# Nanobody substitutions at the surface of SINA-like 2

The target is the Brassicaceae E3 ubiquitin-protein ligase SINA-like 2: MRNKCPACTLPIGNYRSRIMERVVTAVVVPCPNAKHGCKEKFSYGKELAHEKKCAFAPCYCPARNCNYSGVYKDLYSHYDVKHRVTSDNFSCGYPHNACVSVREGLLVLEEYRDGPLVVVQSFKEPQGVCVSVNCIAPSAPGVVKYSYELSYSRGGNNMTFGSGEMNRIRKVSFETPEKDFMLIPYYHQGEVNVLKVLNICIRRVVEEEAEEEEEEHEDEEEEDEDED

The starting binder is a nanobody (VHH): EVQLVESGGGLVQAGGSLRLSCAASGRTSDILLVGWFRQAPGKERTFVARIYWEFDFTYYADSVKGRFTISRDNAKNTVYLQMNSLKPEDTAIYYCAAVLEGDYSSGQGYWGQGTQVTVSS

Backbone model:
């Protein structure tokens, strides 16, 4: 009985290994962002993968000398209270004329009531000025998604860049992005140090469609009821 | 290190005009932009108009576009808000605010004490 114990007939090494695996997987730990309100709990080791996609993951104030961090909804309130003079408001679906100074390279947009902060950044490059648009929020289910259209007009010419999904970032970067930006060549803007006047239209992406079930809330009859 | 003083407020009848002034002192050579904001009783402060100190780029809230004009006199370190065709809903305390070069991305601004504008019907 070379590989069996009288008290148990299983191979001792293998049996202990399976027990340790079950103990490890039975350990439930809270999300690392529980202090910010996340109530999710996970098997040991799985909480770190969730942390990157948690709606409560900390987001960072885009103001350069501000060290505030918190849930993206609280960041909106923080910015609106502490930094209001340096932000513009926007309404989804309506064009907004914005100015981004080449020297400052940053403009914060706030939706009137709430939402993630939207950040327009400019980056001076040899071929022109790169303009990016991001919102400060985690990439998590249930967090709002935006689309946008950005345009620049000068001297009768117009340039447009559109995105069906604005990138969600937790912290702004001051390095020129590799993608998802509009390039404004210098021949369109005159002097290199002149401010950029941009038009931006931001929209909430609405697609989960609950509408599928509620809007069926009788979609058929609504379609038939459509009058001229 | 920048101080702002608003003046020019007062009582005016609907359809009338006022000109507000925002005089800046201190580190005025570092001013990037000046804006006007207003706060109606019981409401939050809202944007009215903005001008960049060194060039004539201006921006207006939709509610005042065509009626208000922002301008500057850098020799006097003063920004003006010409308010025409005033309406009772323009009644508010009007504040000017300045943002210094390099402070925009830090989110810092300097505020005046405000001047009352009252528009009677």

Residues are numbered sequentially along each chain, without an antibody numbering scheme. All structures here are models, and each verdict comes from a computed interface score, not a measured affinity.

## The site

The nanobody's framework residues F37 and W111, together with V99 of CDR3, rest against V85 in a target loop. In CDR2, R50 forms a salt bridge with target D88, while Y52, F55, F57 and Y59 cover a patch comprising target H96, N97, C99 and L195. CDR3 reaches target R64, H83, T86, R103, E104, L106 and L107.

Each mutant is compared with the parent sequence, the best design up to that point, which is initially the starting nanobody.

## G107T

G107T is predicted to be harmless, but brings no gain. In the parent, this CDR3 glycine hydrogen-bonds through its backbone to target H83. Threonine only grazes target K82 and H83, and the binder shifts, bringing its L33 against target V85. The new packing may offset the lost bond. The parent sequence stays.

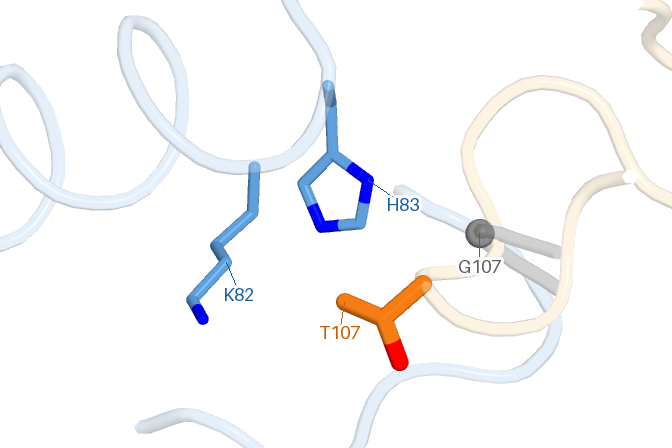
G107T near target K82 and H83, with the old binder laid onto the new pose; in the close-ups the old side chain is gray, the new one orange and target residues blue. Throughout, dashed lines are the polar contacts of just the one model drawn; some don't hold up in repeat predictions, and the text doesn't count them.

## L100D/E101D

This CDR3 double mutant ranks lower and is dropped. Position 100 has no stable target contact as either leucine or aspartate, and D101 keeps the salt bridge that glutamate makes with target R103. The pose moves, however, separating binder Y52 from target L195 and binder Y104 from target E104. A shorter acid might pull the loop out of place, or the added charge might disturb it, but the two effects cannot be separated here.

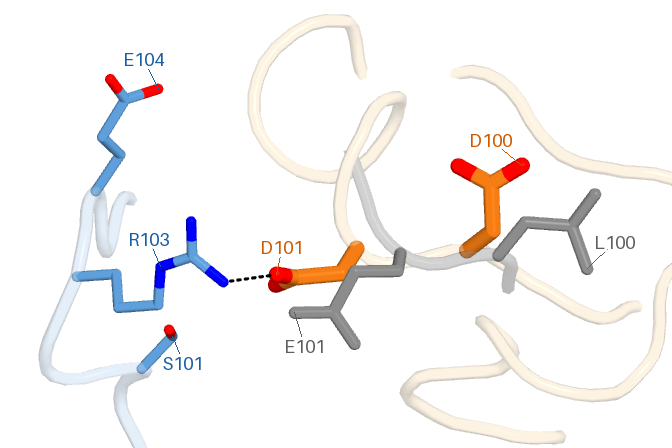
L100D/E101D with target S101, R103 and E104.

## L32T

L32T ranks level with the parent sequence, which is retained. The CDR1 leucine lies against target E104, whereas the smaller, polar threonine makes no lasting contact. Binder Y52 also leaves target L195 as binder F55 gains target V194. The leucine's contact with E104 appears dispensable.

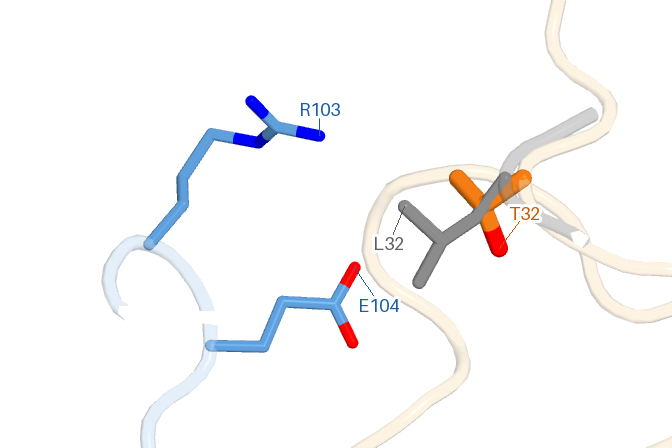
L32T beside target R103 and E104.

## F55V/S105A

The F55V/S105A mutant is superior by the score and becomes the parent sequence. In CDR2, valine packs against target L195 as phenylalanine does, so a compact hydrophobic side chain seems sufficient there. In CDR3, alanine preserves serine's hydrogen bonds to target R64 and E104, which use the binder's backbone and need no hydroxyl.

Binder G107 loses its bond to target H83. The contacts therefore do not explain the improvement, and this mutant alone cannot show which substitution is responsible.

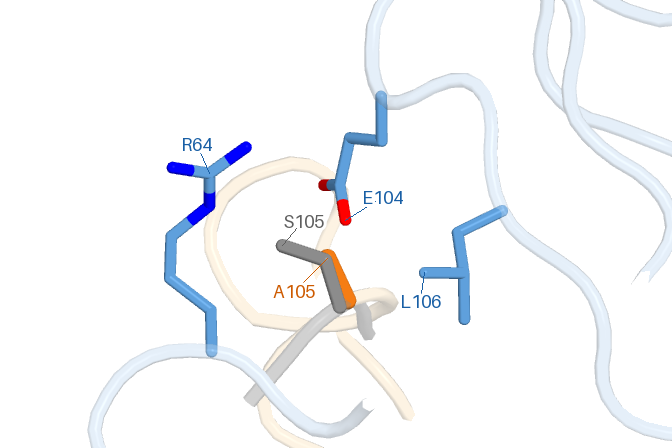
S105A with target R64, E104 and L106.

## L32V/G109N

Together, L32V and G109N are predicted to be harmful, and neither is kept. In the current parent, binder L32 only brushes target S101 and L195, and G109 in CDR3 just reaches target V85. Valine now packs on L195 and asparagine on V85, while binder F37 and Y59 gain target R84 and N89, respectively.

Against this, the backbone hydrogen bonds from binder A105 to target E104 and from binder S106 to target H83 disappear. The extra packing may come at the expense of CDR3's fit.

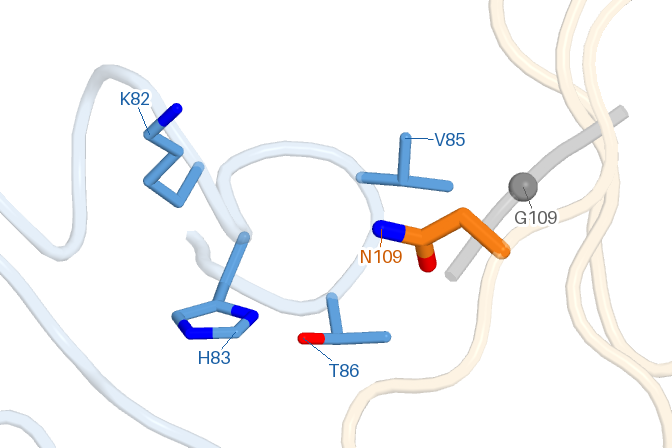
G109N near target K82, H83, V85 and T86.

## G109E

G109E ranks below the parent sequence and is set aside. Where glycine makes only marginal contact, glutamate packs against target V85 and hydrogen-bonds to its backbone. As in the mutant containing N109, binder F37 gains target R84 while binder S106 loses its bond to target H83. The repeated pattern suggests that a side chain at 109 disturbs the neighboring loop, even when its own contacts look favorable.

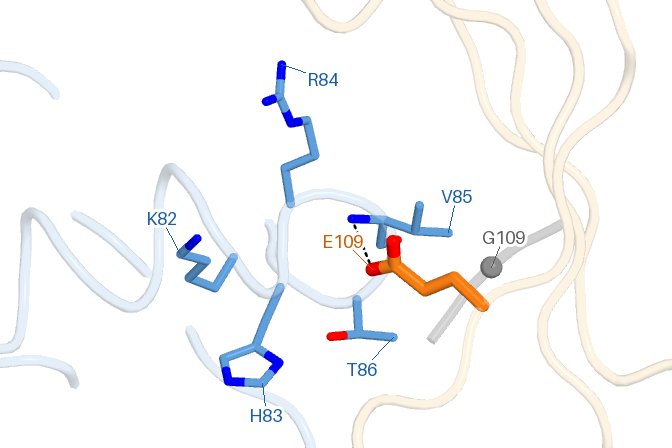
G109E with the target segment from K82 to T86.

## L33F

L33F ranks higher and is carried forward. The CDR1 leucine has no consistent contact with the target, but phenylalanine reaches target V85, whose nonpolar side chain suits an aromatic neighbor. Hydrogen bonds also appear along CDR3: binder E101 to target S101, binder Y104 to the backbone of target T86, and the backbone of binder G107 to target H83. The larger ring may fill space in a way that helps seat this loop.

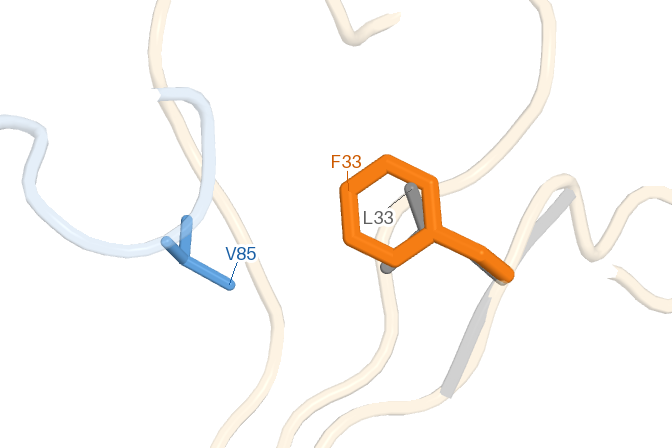
L33F beside target V85.

## Q108Y

By the score, Q108Y is inferior, so the parent sequence stands. The CDR3 glutamine skims target K82, H83, V85 and T86, and tyrosine packs directly on the last two. Binder F33, Y104 and A105 gain contacts as well, but binder V99 loses both target V85 and T86, and binder Y59 loses target H96. The new ring appears to compete with V99 for a surface that is already covered.

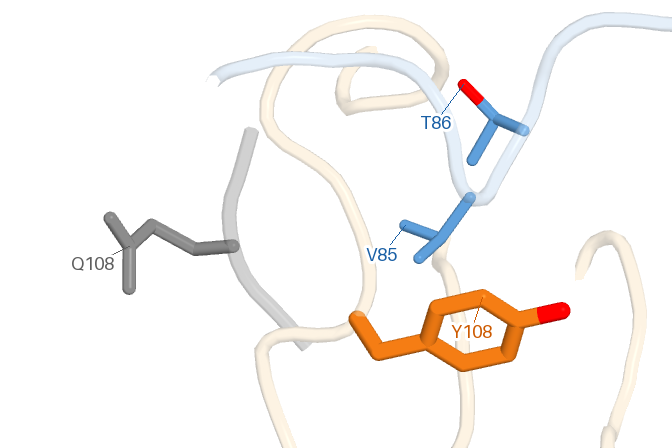
Q108Y against target V85 and T86, with the old binder laid onto the new pose.

## E101P

Proline at CDR3 position 101 is predicted to be harmful and is not adopted. The parent's glutamate hydrogen-bonds to target S101 and lies against target R103, although it is also near the like-charged target E104. Proline packs on R103 and E104, but has no acidic group and restricts the backbone. Binder Y104 also loses its hydrogen bond to the backbone of target T86. Relief from charge repulsion seems too little to repay the lost polar interactions or the altered loop shape.

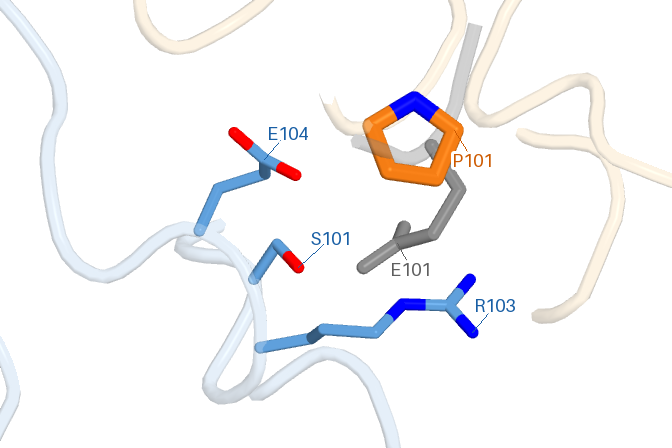
E101P with target S101, R103 and E104.

## S106K

S106K is predicted to be helpful, and this mutant becomes the parent sequence. Serine and lysine at this CDR3 position both make only glancing contact with target A63, R64, N65 and H83. No salt bridge appears, and binder E101 loses its hydrogen bond to target S101, so that bond is evidently not required for a higher rank. The contacts leave the gain unexplained.

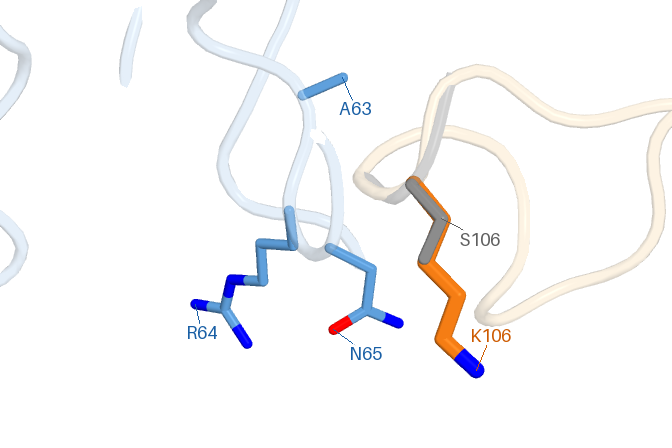
S106K near target A63, R64 and N65.

## Y104N/G107N

This CDR3 pair ranks far lower and is discarded. In the parent, binder Y104 packs against target T86, E104, L106 and L107 and hydrogen-bonds to the backbones of target T86 and V108. Asparagine, smaller and more polar, hardly reaches this surface. Binder N107 loses glycine's backbone bond to target H83 and only brushes target V85.

The disruption spreads: binder E44 loses a salt bridge and binder R45 a backbone bond, both with target R84, and binder A105 loses its bond to target E104. Small gains at binder F33 and E101 do not compensate. Since threonine is tolerated at 107 in the starting design, removing the tyrosine is the likelier cause, although Y104N is not tested alone.

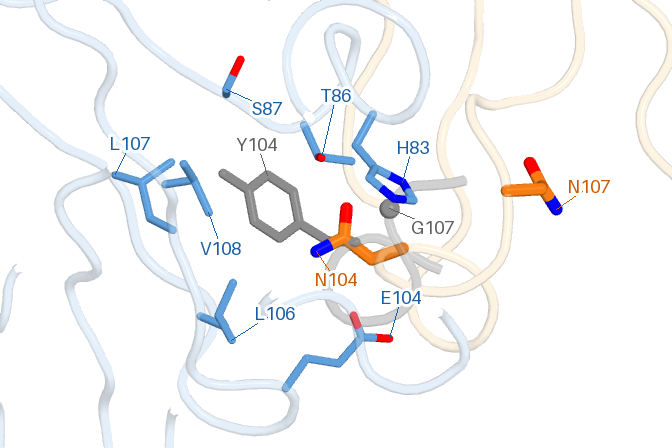
Y104N/G107N with target H83, T86, S87, E104, L106, L107 and V108.

## A105S

Restoring serine at 105 leaves the rank essentially unchanged, and alanine stays. Both residues make backbone hydrogen bonds to target R64 and E104. Serine adds a side-chain bond to E104 and packs on target L106, with no clear benefit. Either small residue seems adequate, which hints, without proving it, that F55V matters more in the earlier F55V/S105A pair.

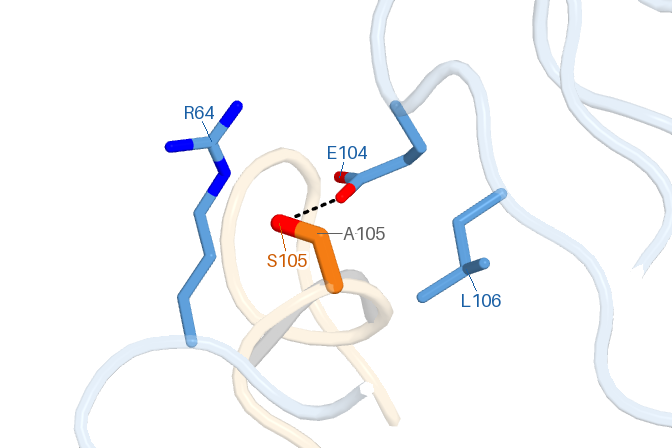
A105S with target R64, E104 and L106.

## Y52W

Y52W is neutral by the score and is not carried forward. The CDR2 tyrosine lies on target C99 and L195, whereas tryptophan covers target C99, V100 and S101. Binder L32 and V55 also leave target L195, with V55 now meeting target V194 and K196. The larger ring seems to redistribute the packing without improving it.

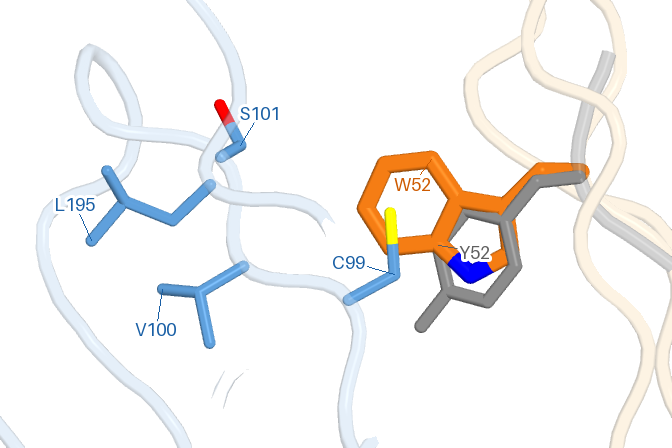
Y52W with target C99, V100, S101 and L195.

## D103K

D103K ranks about the same as the parent sequence, which remains in place. Reversing this CDR3 charge might be expected to attract target E104, but lysine, like aspartate, is barely in contact with it. Binder L32 and Y52 lose their packing on target L195 without an evident penalty. This position appears too peripheral for its charge to matter much.

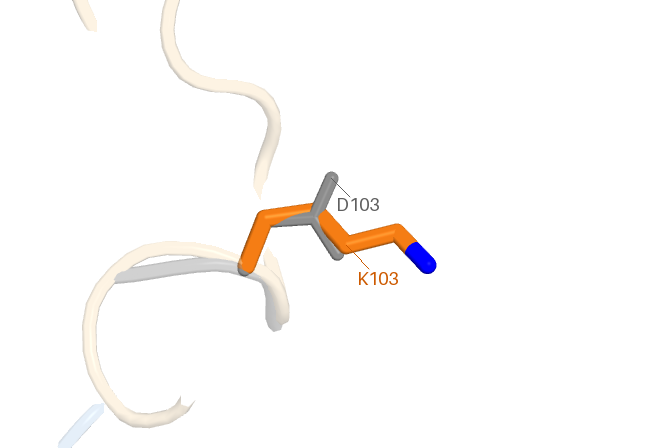
D103K, with no target residue close enough to be drawn.

## The resulting design

The best design carries L33F/F55V/S105A/S106K. It ranks far above the starting nanobody, and its interface is predicted with confidence.

Its sequence is: EVQLVESGGGLVQAGGSLRLSCAASGRTSDILFVGWFRQAPGKERTFVARIYWEVDFTYYADSVKGRFTISRDNAKNTVYLQMNSLKPEDTAIYYCAAVLEGDYAKGQGYWGQGTQVTVSS

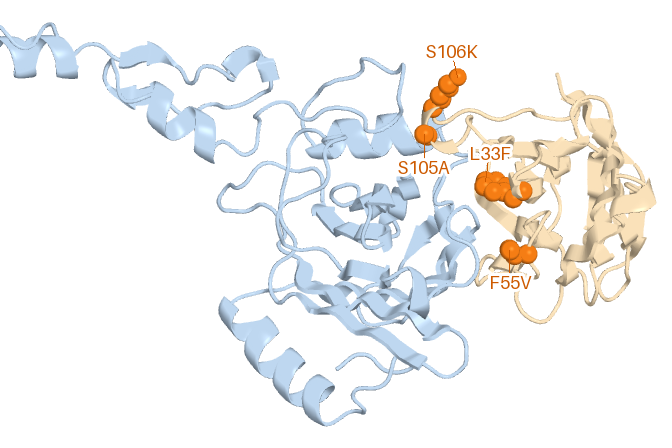
The whole final complex, with the target pale blue, the binder pale orange and the side chains that differ from the start as orange spheres.

## What the target wants from a binder

The predictions favor a CDR3 anchored by a large aromatic residue, Y104, whose ring lies against target T86, L106 and L107 and whose hydroxyl can reach the target backbone. Alanine or serine at binder 105 supports backbone bonds to target R64 and E104. The modelled salt bridges pair binder E101 with target R103, binder R50 with target D88 and binder E44 with target R84, though the last two are not tested by substitution.

Around target V85, the models favor nonpolar cover from binder F37, V99 and W111. Phenylalanine is preferred at binder 33, although its direct contact with V85 does not persist in the final model. The patch around target C99 and L195 suits aromatic residues at binder 52 and 57, with valine sufficient at 55. Lysine is favored at binder 106 for reasons the contacts do not reveal.

The predictions argue against proline at binder 101, tyrosine at 108, replacing the glycine at 109 with a larger polar residue, and probably shrinking Y104. On this surface, a new contact is worth little if it displaces those that already hold CDR3 in position.